GfsR is a probable transcriptional regulator of Streptomyces halstedii, and its LuxR-type helix-turn-helix domain was the target of this work.

Target sequence: DSSPSLALSPQEREIMTRLASGLSVREIAVEMRLAEKTVRNYLSHIYGKLGVRSRSQALLRWLGHP

Starting nanobody: QVQLVESGGGLVQAGGSLRLSCTASGYTSRIIVTAWYRQAPGKERELVAAILTYGITLYADSVKGRFTISRDNTKNTVSLQMDSLKPEDTAVYYCNAKLLNLRDNSIRDFWGQGTQVTVSS

Computed backbone of the complex, before any changes:
Amino acid sequence: DSSPSLALSPQEREIMTRLASGLSVREIAVEMRLAEKTVRNYLSHIYGKLGVRSRSQALLRWLGHP
Amino acid sequence: QVQLVESGGGLVQAGGSLRLSCTASGYTSRIIVTAWYRQAPGKERELVAAILTYGITLYADSVKGRFTISRDNTKNTVSLQMDSLKPEDTAVYYCNAKLLNLRDNSIRDFWGQGTQVTVSS
């Protein structure tokens, strides 16, 4: 089987890059000029795409596909 | 350009320990993740551990509780302490750095040459 597609949108990839840089949801929201609720909604969608339920799992999945 | 040099690999008996080191040089100011990957013969390269900005650490399930990743910013060195080693840990271990390009928000990967770890029973 092919690896799950990490077909993250450009915005979703920007969020993941910031998570990997160590930023909190609040810090991501400030940097991207978004509401915190909007960032949490993006994260929920990213987690669904990656098949995960947490930040740590999301980061592991994202890093596991170099 | 970033160059990564791994050291600390070798042969050890099962149950033993090794400490790998990865020293970065060159343009290191934008490294956001330093990680260790490993690849055994005939297998895909897999993530072992990563250390992110501000010291957040992540581990593959297979090494949790046995391996510890740490960073010394004064030496631009990331280390992997490997305890309770098993034959299944035998692999070439590669250091990886991910650098953020601020102009387009892309990630560049840099890789070391790898260091062999062999765990005998």

The site comprised two largely helical stretches of the target, Glu14 to Leu23 and Arg55 to Pro66, which the nanobody met with its three complementarity-determining regions (CDRs) and part of its framework. Both chains were numbered sequentially, without an antibody scheme. However plausible, all structures and binding effects here were computed and none measured. Each mutant was built on, and compared with, the best design so far, termed the parent.

## Mutant 1

With Ile56Glu in CDR2, predicted binding was greatly enhanced. Isoleucine had only grazed the target's Arg55, whereas glutamate formed a salt bridge with it. Peripheral contacts also changed, but pairing this positive charge was the likeliest source of the gain. The mutant became the parent.

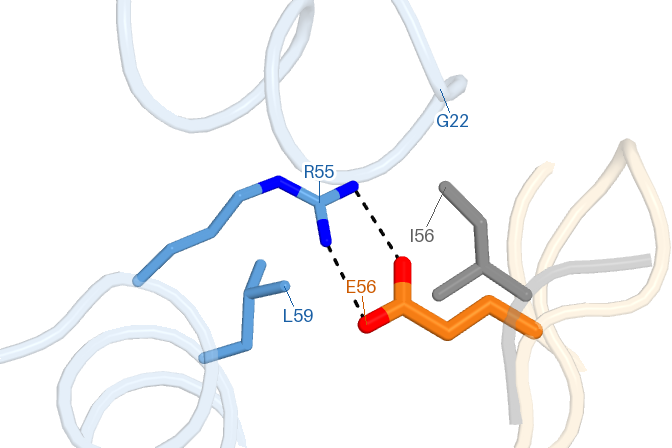
Ile56Glu beside target Gly22, Arg55 and Leu59, with the old side chain gray, the new one orange and target residues blue. These views use one predicted model apiece and draw its polar contacts as dashes; the text follows the consensus of the predictions, so the two can differ.

## Mutant 2

The modelled complex suggested that Ala50Gly, Tyr54Asn, Glu56Leu and Tyr59Thr, all in CDR2, greatly loosened binding relative to the parent. Asn54 gained a hydrogen bond to the backbone of target Gly22, but uncharged Leu56 gave up the salt bridge to target Arg55, probably a substantial part of the cost.

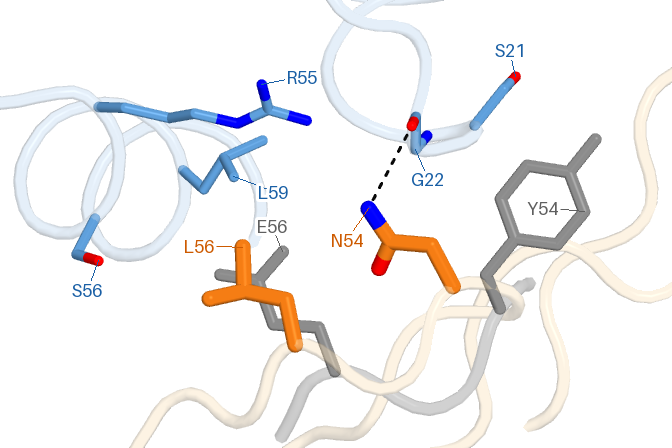
Tyr54Asn and Glu56Leu with target Ser21, Gly22, Arg55, Ser56 and Leu59.

## Mutant 3

The binder was altered by Ile32Tyr in CDR1 and Leu52Val, Tyr54Pro and Leu58Gln in CDR2, and its predicted grip was greatly loosened. No reliable complex emerged. Leu58 had rested against target Ser56, Leu59 and Leu60, a mostly hydrophobic patch that polar glutamine may have suited poorly, although any of the edits could have contributed.

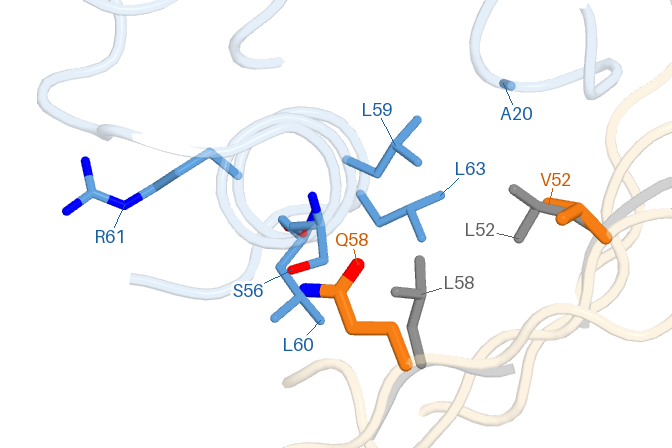
Leu58Gln and Leu52Val laid onto the parent's pose, with target Ala20, Ser56, Leu59 and Leu60.

## Mutant 4

For Ile32Ala and Val33Pro in CDR1, with Leu100Pro and Asn105Lys in CDR3, the prediction was a binder far looser than the parent. Its placement was uncertain. Ile32 and Leu100 had lain against target Ser21 and Thr17, respectively; the edits may have weakened that packing, and the prolines may have distorted the loops.

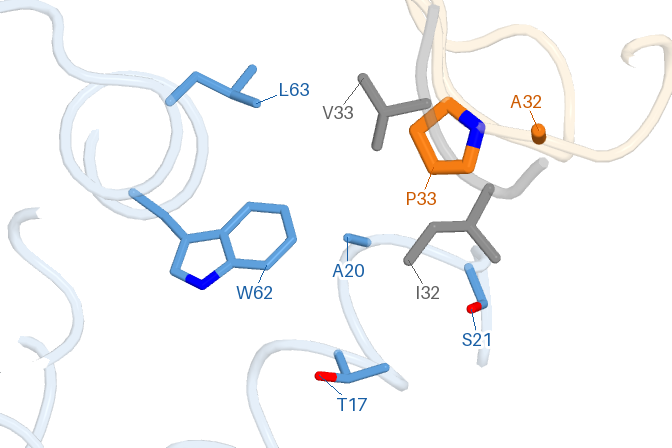
Val33Pro and Ile32Ala laid onto the parent's pose, with target Ala20, Ser21, Trp62 and Leu63.

## Mutant 5

The combination of Ile32Ala, Val33Tyr, Ala50Gly and Glu56Asp was predicted to lower affinity sharply. Asp56 retained the salt bridge, and bulky Tyr33 reached target Leu60, Leu63 and His65. However, the binder shifted, and its framework lost both Tyr37's hydrogen bond to the backbone of target Leu63 and Leu47's packing against that residue. The new contacts apparently did not compensate.

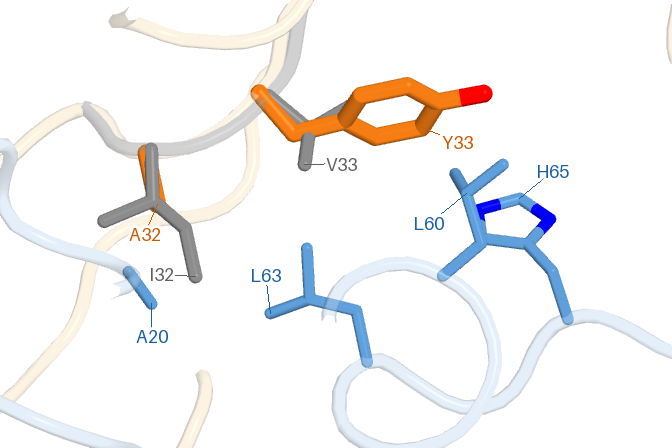
Val33Tyr and Ile32Ala, with the parent laid onto the new pose, near target Ala20, Leu60, Leu63 and His65.

## Mutant 6

The binder was changed by Ile32Glu, Leu58Phe, Tyr59Asn and Asn105Gln, and severe impairment of predicted binding followed. The complex could not be modelled with confidence. A charge where Ile32 had met target Ser21, or a rigid ring where Leu58 had met target Leu59 and Leu60, might each have been unfavorable.

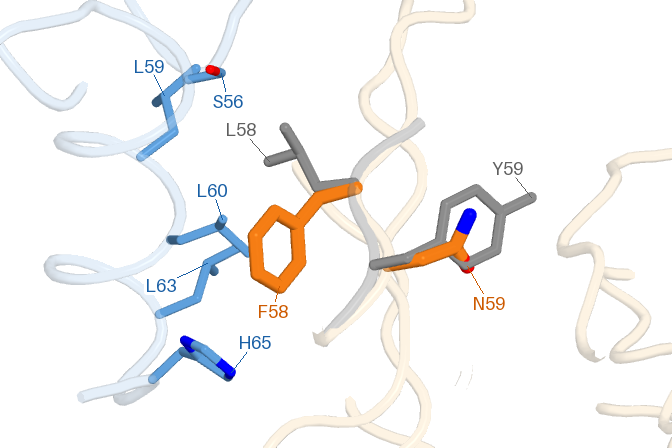
Leu58Phe and Tyr59Asn laid onto the parent's pose, with target Ser56, Leu59, Leu60 and Leu63.

## Mutant 7

With Glu56Thr, Tyr59Leu and Ile107Asn, predicted binding was greatly diminished. No dependable pose was found. Threonine could not supply the salt bridge, and polar asparagine was presumably a poor substitute for CDR3's Ile107, which had nestled against target Thr17 and Trp62.

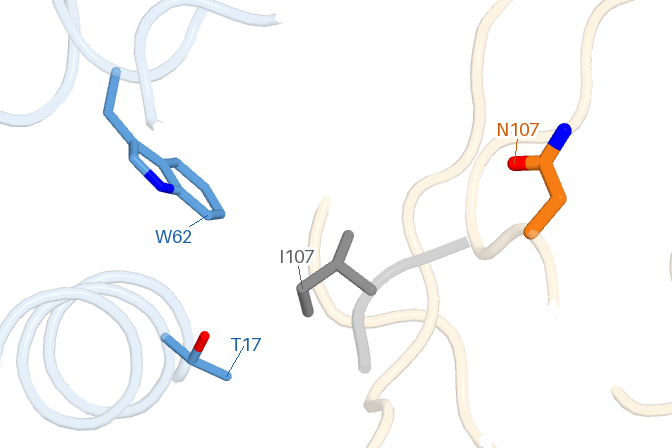
Ile107Asn laid onto the parent's pose, with target Thr17 and Trp62.

## Mutant 8

Modelling suggested that Tyr54Thr, Leu58Ile and Leu100Ile loosened binding considerably. Thr54 and Ile100 kept their respective target partners, Gly22 and Thr17. Ile58 held target Leu59 and Leu60 but lost Ser56, and the binder's Leu47 left target His65. These modest differences did not explain so large a decline.

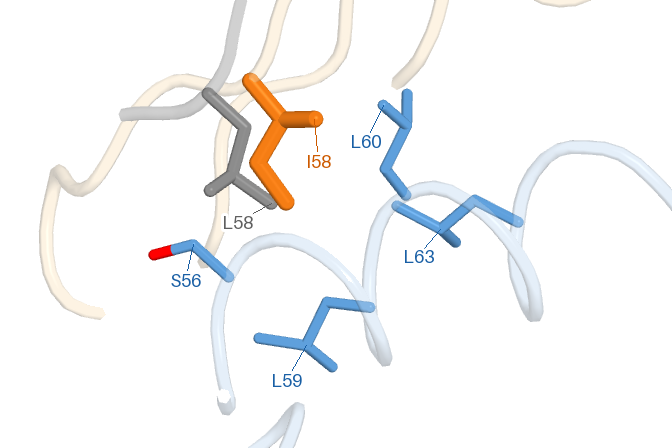
Leu58Ile with target Ser56, Leu59, Leu60 and Leu63.

## Mutant 9

Thr53Arg in CDR2 and Leu102Arg, Asn105Ile and Ser106Thr in CDR3 altered the binder next, and its predicted grip was tightened. Asn105 had hardly reached target Glu14, whereas Ile105 lay across Glu14, Thr17 and Arg18, probably covering their nonpolar carbons. Arg102, at a previously unengaged position, formed a salt bridge with target Glu31, though it also approached the like-charged Arg18. Arg53 and Thr106 made little or no contact. No edit could be credited alone, and all were carried into the new parent.

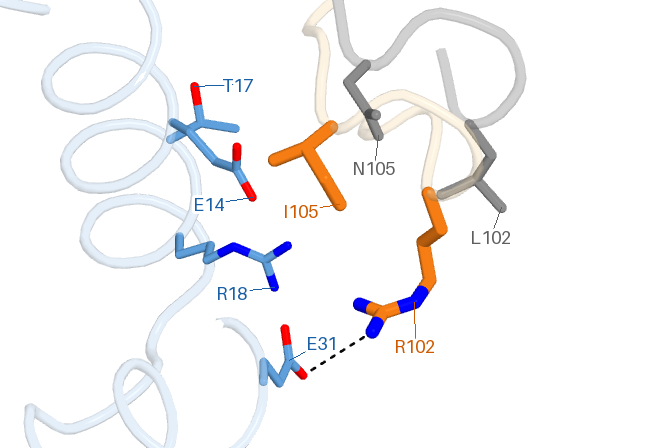
Asn105Ile and Leu102Arg with target Glu14, Thr17, Arg18 and Glu31.

## Mutant 10

For Leu52Thr, Leu58Tyr, Tyr59Thr and Ile105Leu, the expected outcome was a much looser binder. Tyr58 only brushed target Leu60, and Leu105 retained only target Thr17. The pose moved and Tyr37 lost its backbone hydrogen bond, suggesting that the binder as a whole was less well seated.

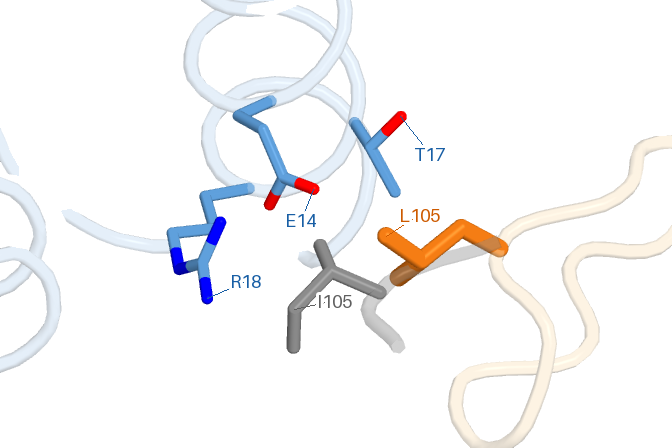
Ile105Leu with target Glu14, Thr17 and Arg18.

## Mutant 11

The single edit Ile32Ala was predicted to lower affinity. Isoleucine had covered target Ala20 and Ser21, whereas alanine reached only Ser21. Despite new contacts elsewhere, a methyl group probably offered too little surface at this CDR1 position.

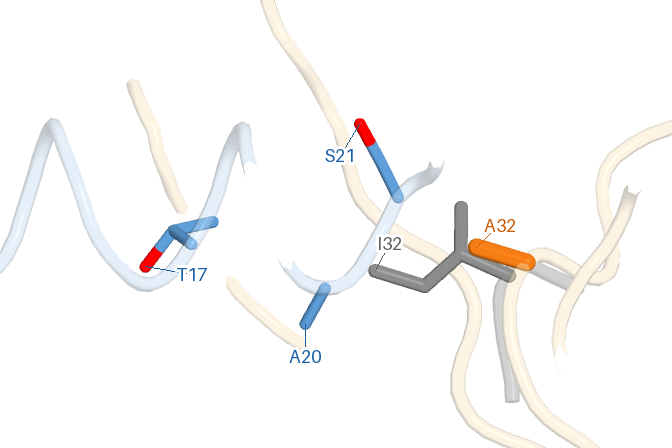
Ile32Ala with target Thr17, Ala20 and Ser21.

## Mutant 12

The binder was changed by Glu56Tyr, Leu58Ile, Tyr59Phe and Ile105Met, and predicted binding was heavily impaired. Tyr56 traded the salt bridge for packing against target Leu59, while Ile58 lost target Ser56 and Met105 lost target Glu14. Hydrophobic contact seemed an inadequate replacement for the charge pair, although the losses could not be separated.

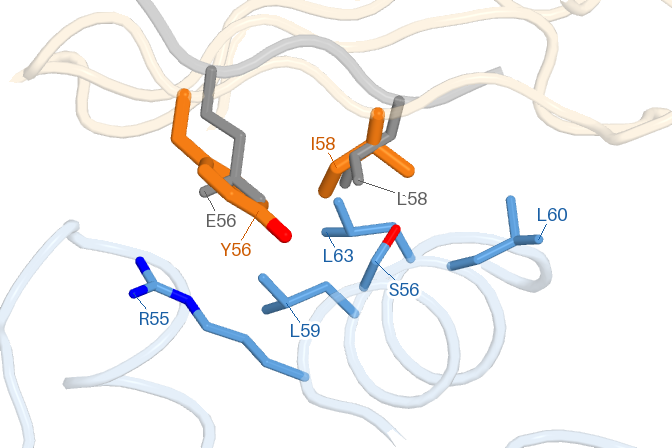
Leu58Ile and Glu56Tyr with target Arg55, Ser56, Leu59 and Leu60.

## Mutant 13

With Ile32Val, Leu52Gln and Ile107Leu, predicted binding was enhanced. Leu52 had been only loosely engaged, whereas the amide of Gln52 hydrogen-bonded to target Arg55 and to the backbone of target Leu19 and Ala20. Val32 kept target Ser21 but lost Ala20, and Leu107 kept target Thr17 but lost Trp62. Satisfying polar groups near the helix end was thus the likeliest benefit, though it was not isolated. This mutant became the parent.

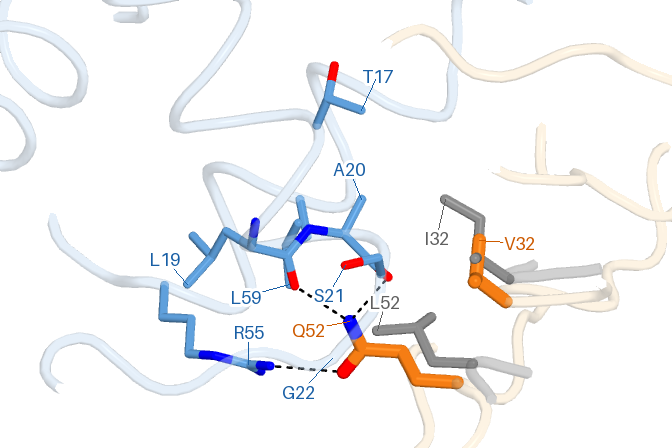
Leu52Gln and Ile32Val with target Leu19, Ala20, Ser21 and Arg55.

## Mutant 14

The modelled complex indicated that Tyr54Ile, Leu100Ser and Ile105Thr loosened binding. Ile54 still met target Gly22, but Ser100 lost a marginal contact with target Thr17, and Thr105 merely skimmed target Glu14, Thr17 and Arg18. Smaller, more polar CDR3 side chains probably covered this helix less well.

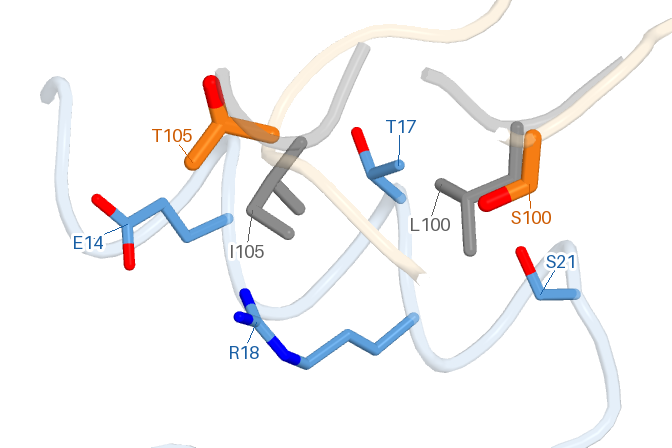
Ile105Thr and Leu100Ser with target Glu14, Thr17, Arg18 and Ser21.

## Mutant 15

The binder was altered by Gln52Leu, Tyr54Gly, Asp104Thr and Ile105Arg, and its computed grip was greatly loosened. Leu52 touched target Ala20 but could not make glutamine's hydrogen bonds, and Gly54 no longer met target Gly22. Arg105 paired with target Glu31, yet sat against the positive Arg18 and abandoned Glu14 and Thr17. Each of these changes may have contributed.

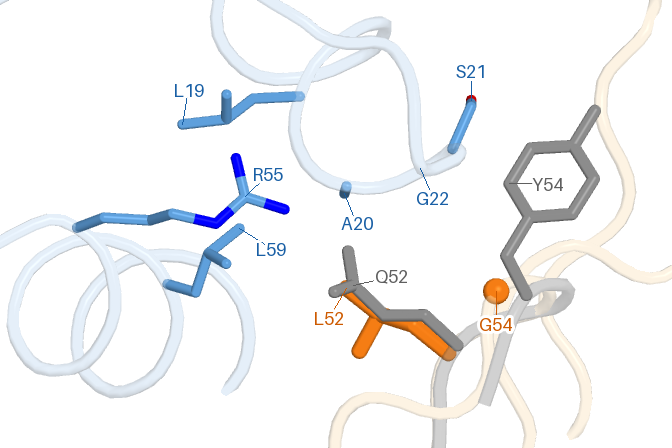
Gln52Leu and Tyr54Gly with target Leu19, Ala20, Gly22 and Arg55.

## Mutant 16

For Gln52Leu, Tyr54Gly and Ile105Phe, the prediction was a binder looser than the parent. The CDR2 losses recurred, but Phe105 held target Glu14 and Arg18. The decline was milder than in the preceding mutant, suggesting that phenylalanine suited this position better than arginine, although position 104 also differed.

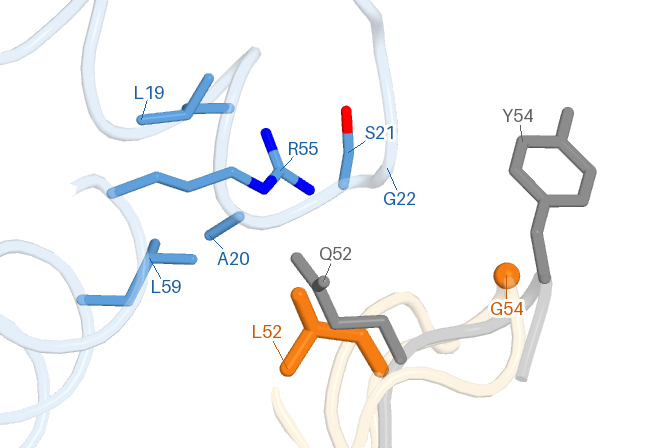
Gln52Leu and Tyr54Gly beside target Ala20, Ser21, Gly22 and Arg55.

## Mutant 17

The combination of Gln52Leu, Ile105Gly and Thr106Ser was computed to lower affinity steeply. The hydrogen bonds at position 52 disappeared, and glycine left only a faint contact with target Thr17, while position 106 remained marginal. Weakening CDR2 and CDR3 together probably accounted for the decline.

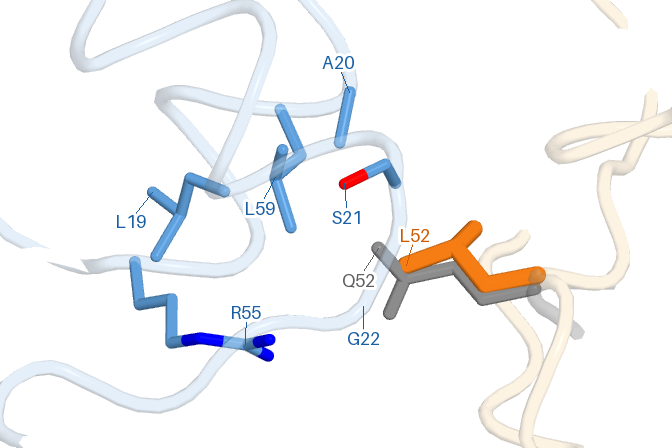
Gln52Leu with target Leu19, Ala20, Ser21 and Arg55.

## Mutant 18

The binder was changed by Leu58Glu, Ile105Leu and Asp109Tyr, and a large impairment of binding was predicted. No trustworthy pose resulted. A charge replacing Leu58, which had lain against target Ser56 and Leu59, may have been costly to bury, but the other edits could not be excluded.

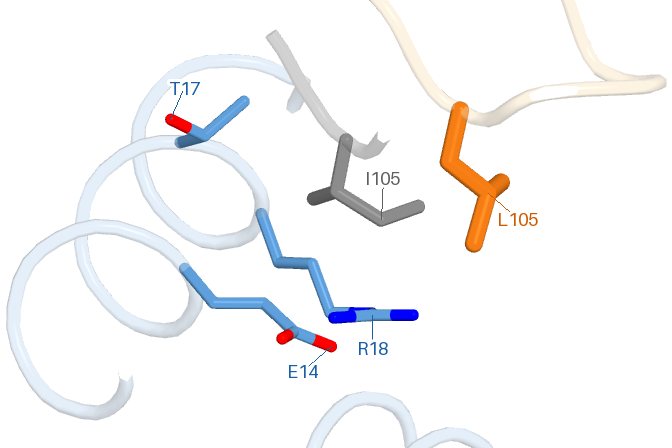
Ile105Leu laid onto the parent's pose, with target Glu14, Thr17 and Arg18.

## Mutant 19

With Val33Phe alone, predicted binding was greatly diminished. Phenylalanine pressed against target Ala20 and Leu63, which valine had only grazed. However, Gln52 lost its hydrogen bond to target Arg55, and the binder's Tyr37 and Trp111 parted from target Pro66. The ring probably acted as a wedge, gaining local contact at its neighbors' expense.

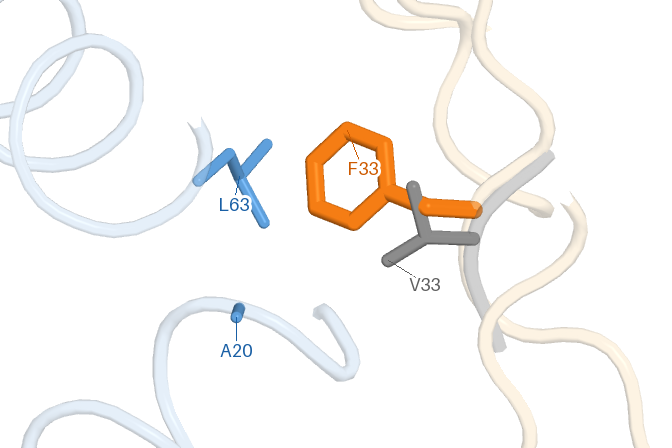
Val33Phe with target Ala20 and Leu63.

## The resulting design and its interface

Mutant 13 was the best design overall, with a confidently modelled interface and far stronger predicted binding than the starting nanobody. It carried Ile32Val, Leu52Gln, Thr53Arg, Ile56Glu, Leu102Arg, Asn105Ile, Ser106Thr and Ile107Leu.

Final sequence: QVQLVESGGGLVQAGGSLRLSCTASGYTSRIVVTAWYRQAPGKERELVAAIQRYGETLYADSVKGRFTISRDNTKNTVSLQMDSLKPEDTAVYYCNAKLLNRRDITLRDFWGQGTQVTVSS

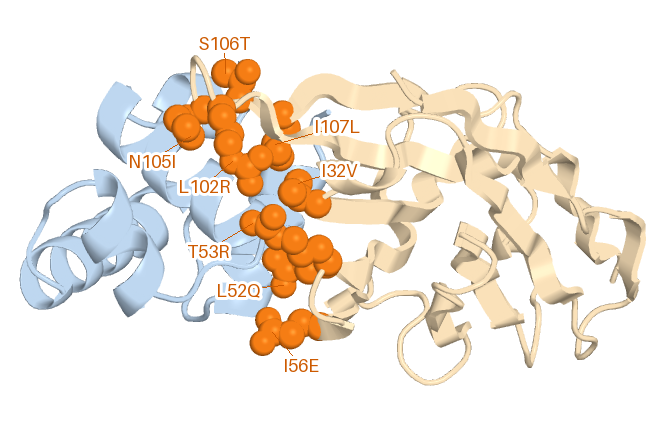
The final complex, with the target pale blue, the binder pale orange and side chains differing from the start as orange spheres.

The predictions favored a polar center in CDR2 flanked by aliphatic packing. Glutamate at binder position 56, opposite target Arg55, was the only gain isolated by a single edit. Beside it, Gln52 bonded to Arg55 and the target's Leu19 and Ala20 backbone, while in the final model Arg53 hydrogen-bonded to target Ser21 and Tyr54 covered target Gly22.

On the flanks, the models favored Leu58 against target Ser56 and Leu59, Ile105 across target Glu14, Thr17 and Arg18, leucine or isoleucine at 107 against Thr17, and valine or isoleucine at 32 against target Ser21. The binder's Tyr37, Leu47, Lys98 and Trp111 held the target segment from Leu60 to Pro66.

The clearest things to avoid were an aromatic ring at position 33 and alanine at 32. Losing the negative charge at 56, or replacing Gln52, Leu58 or Ile105, also accompanied weaker predicted binding, although always alongside other edits.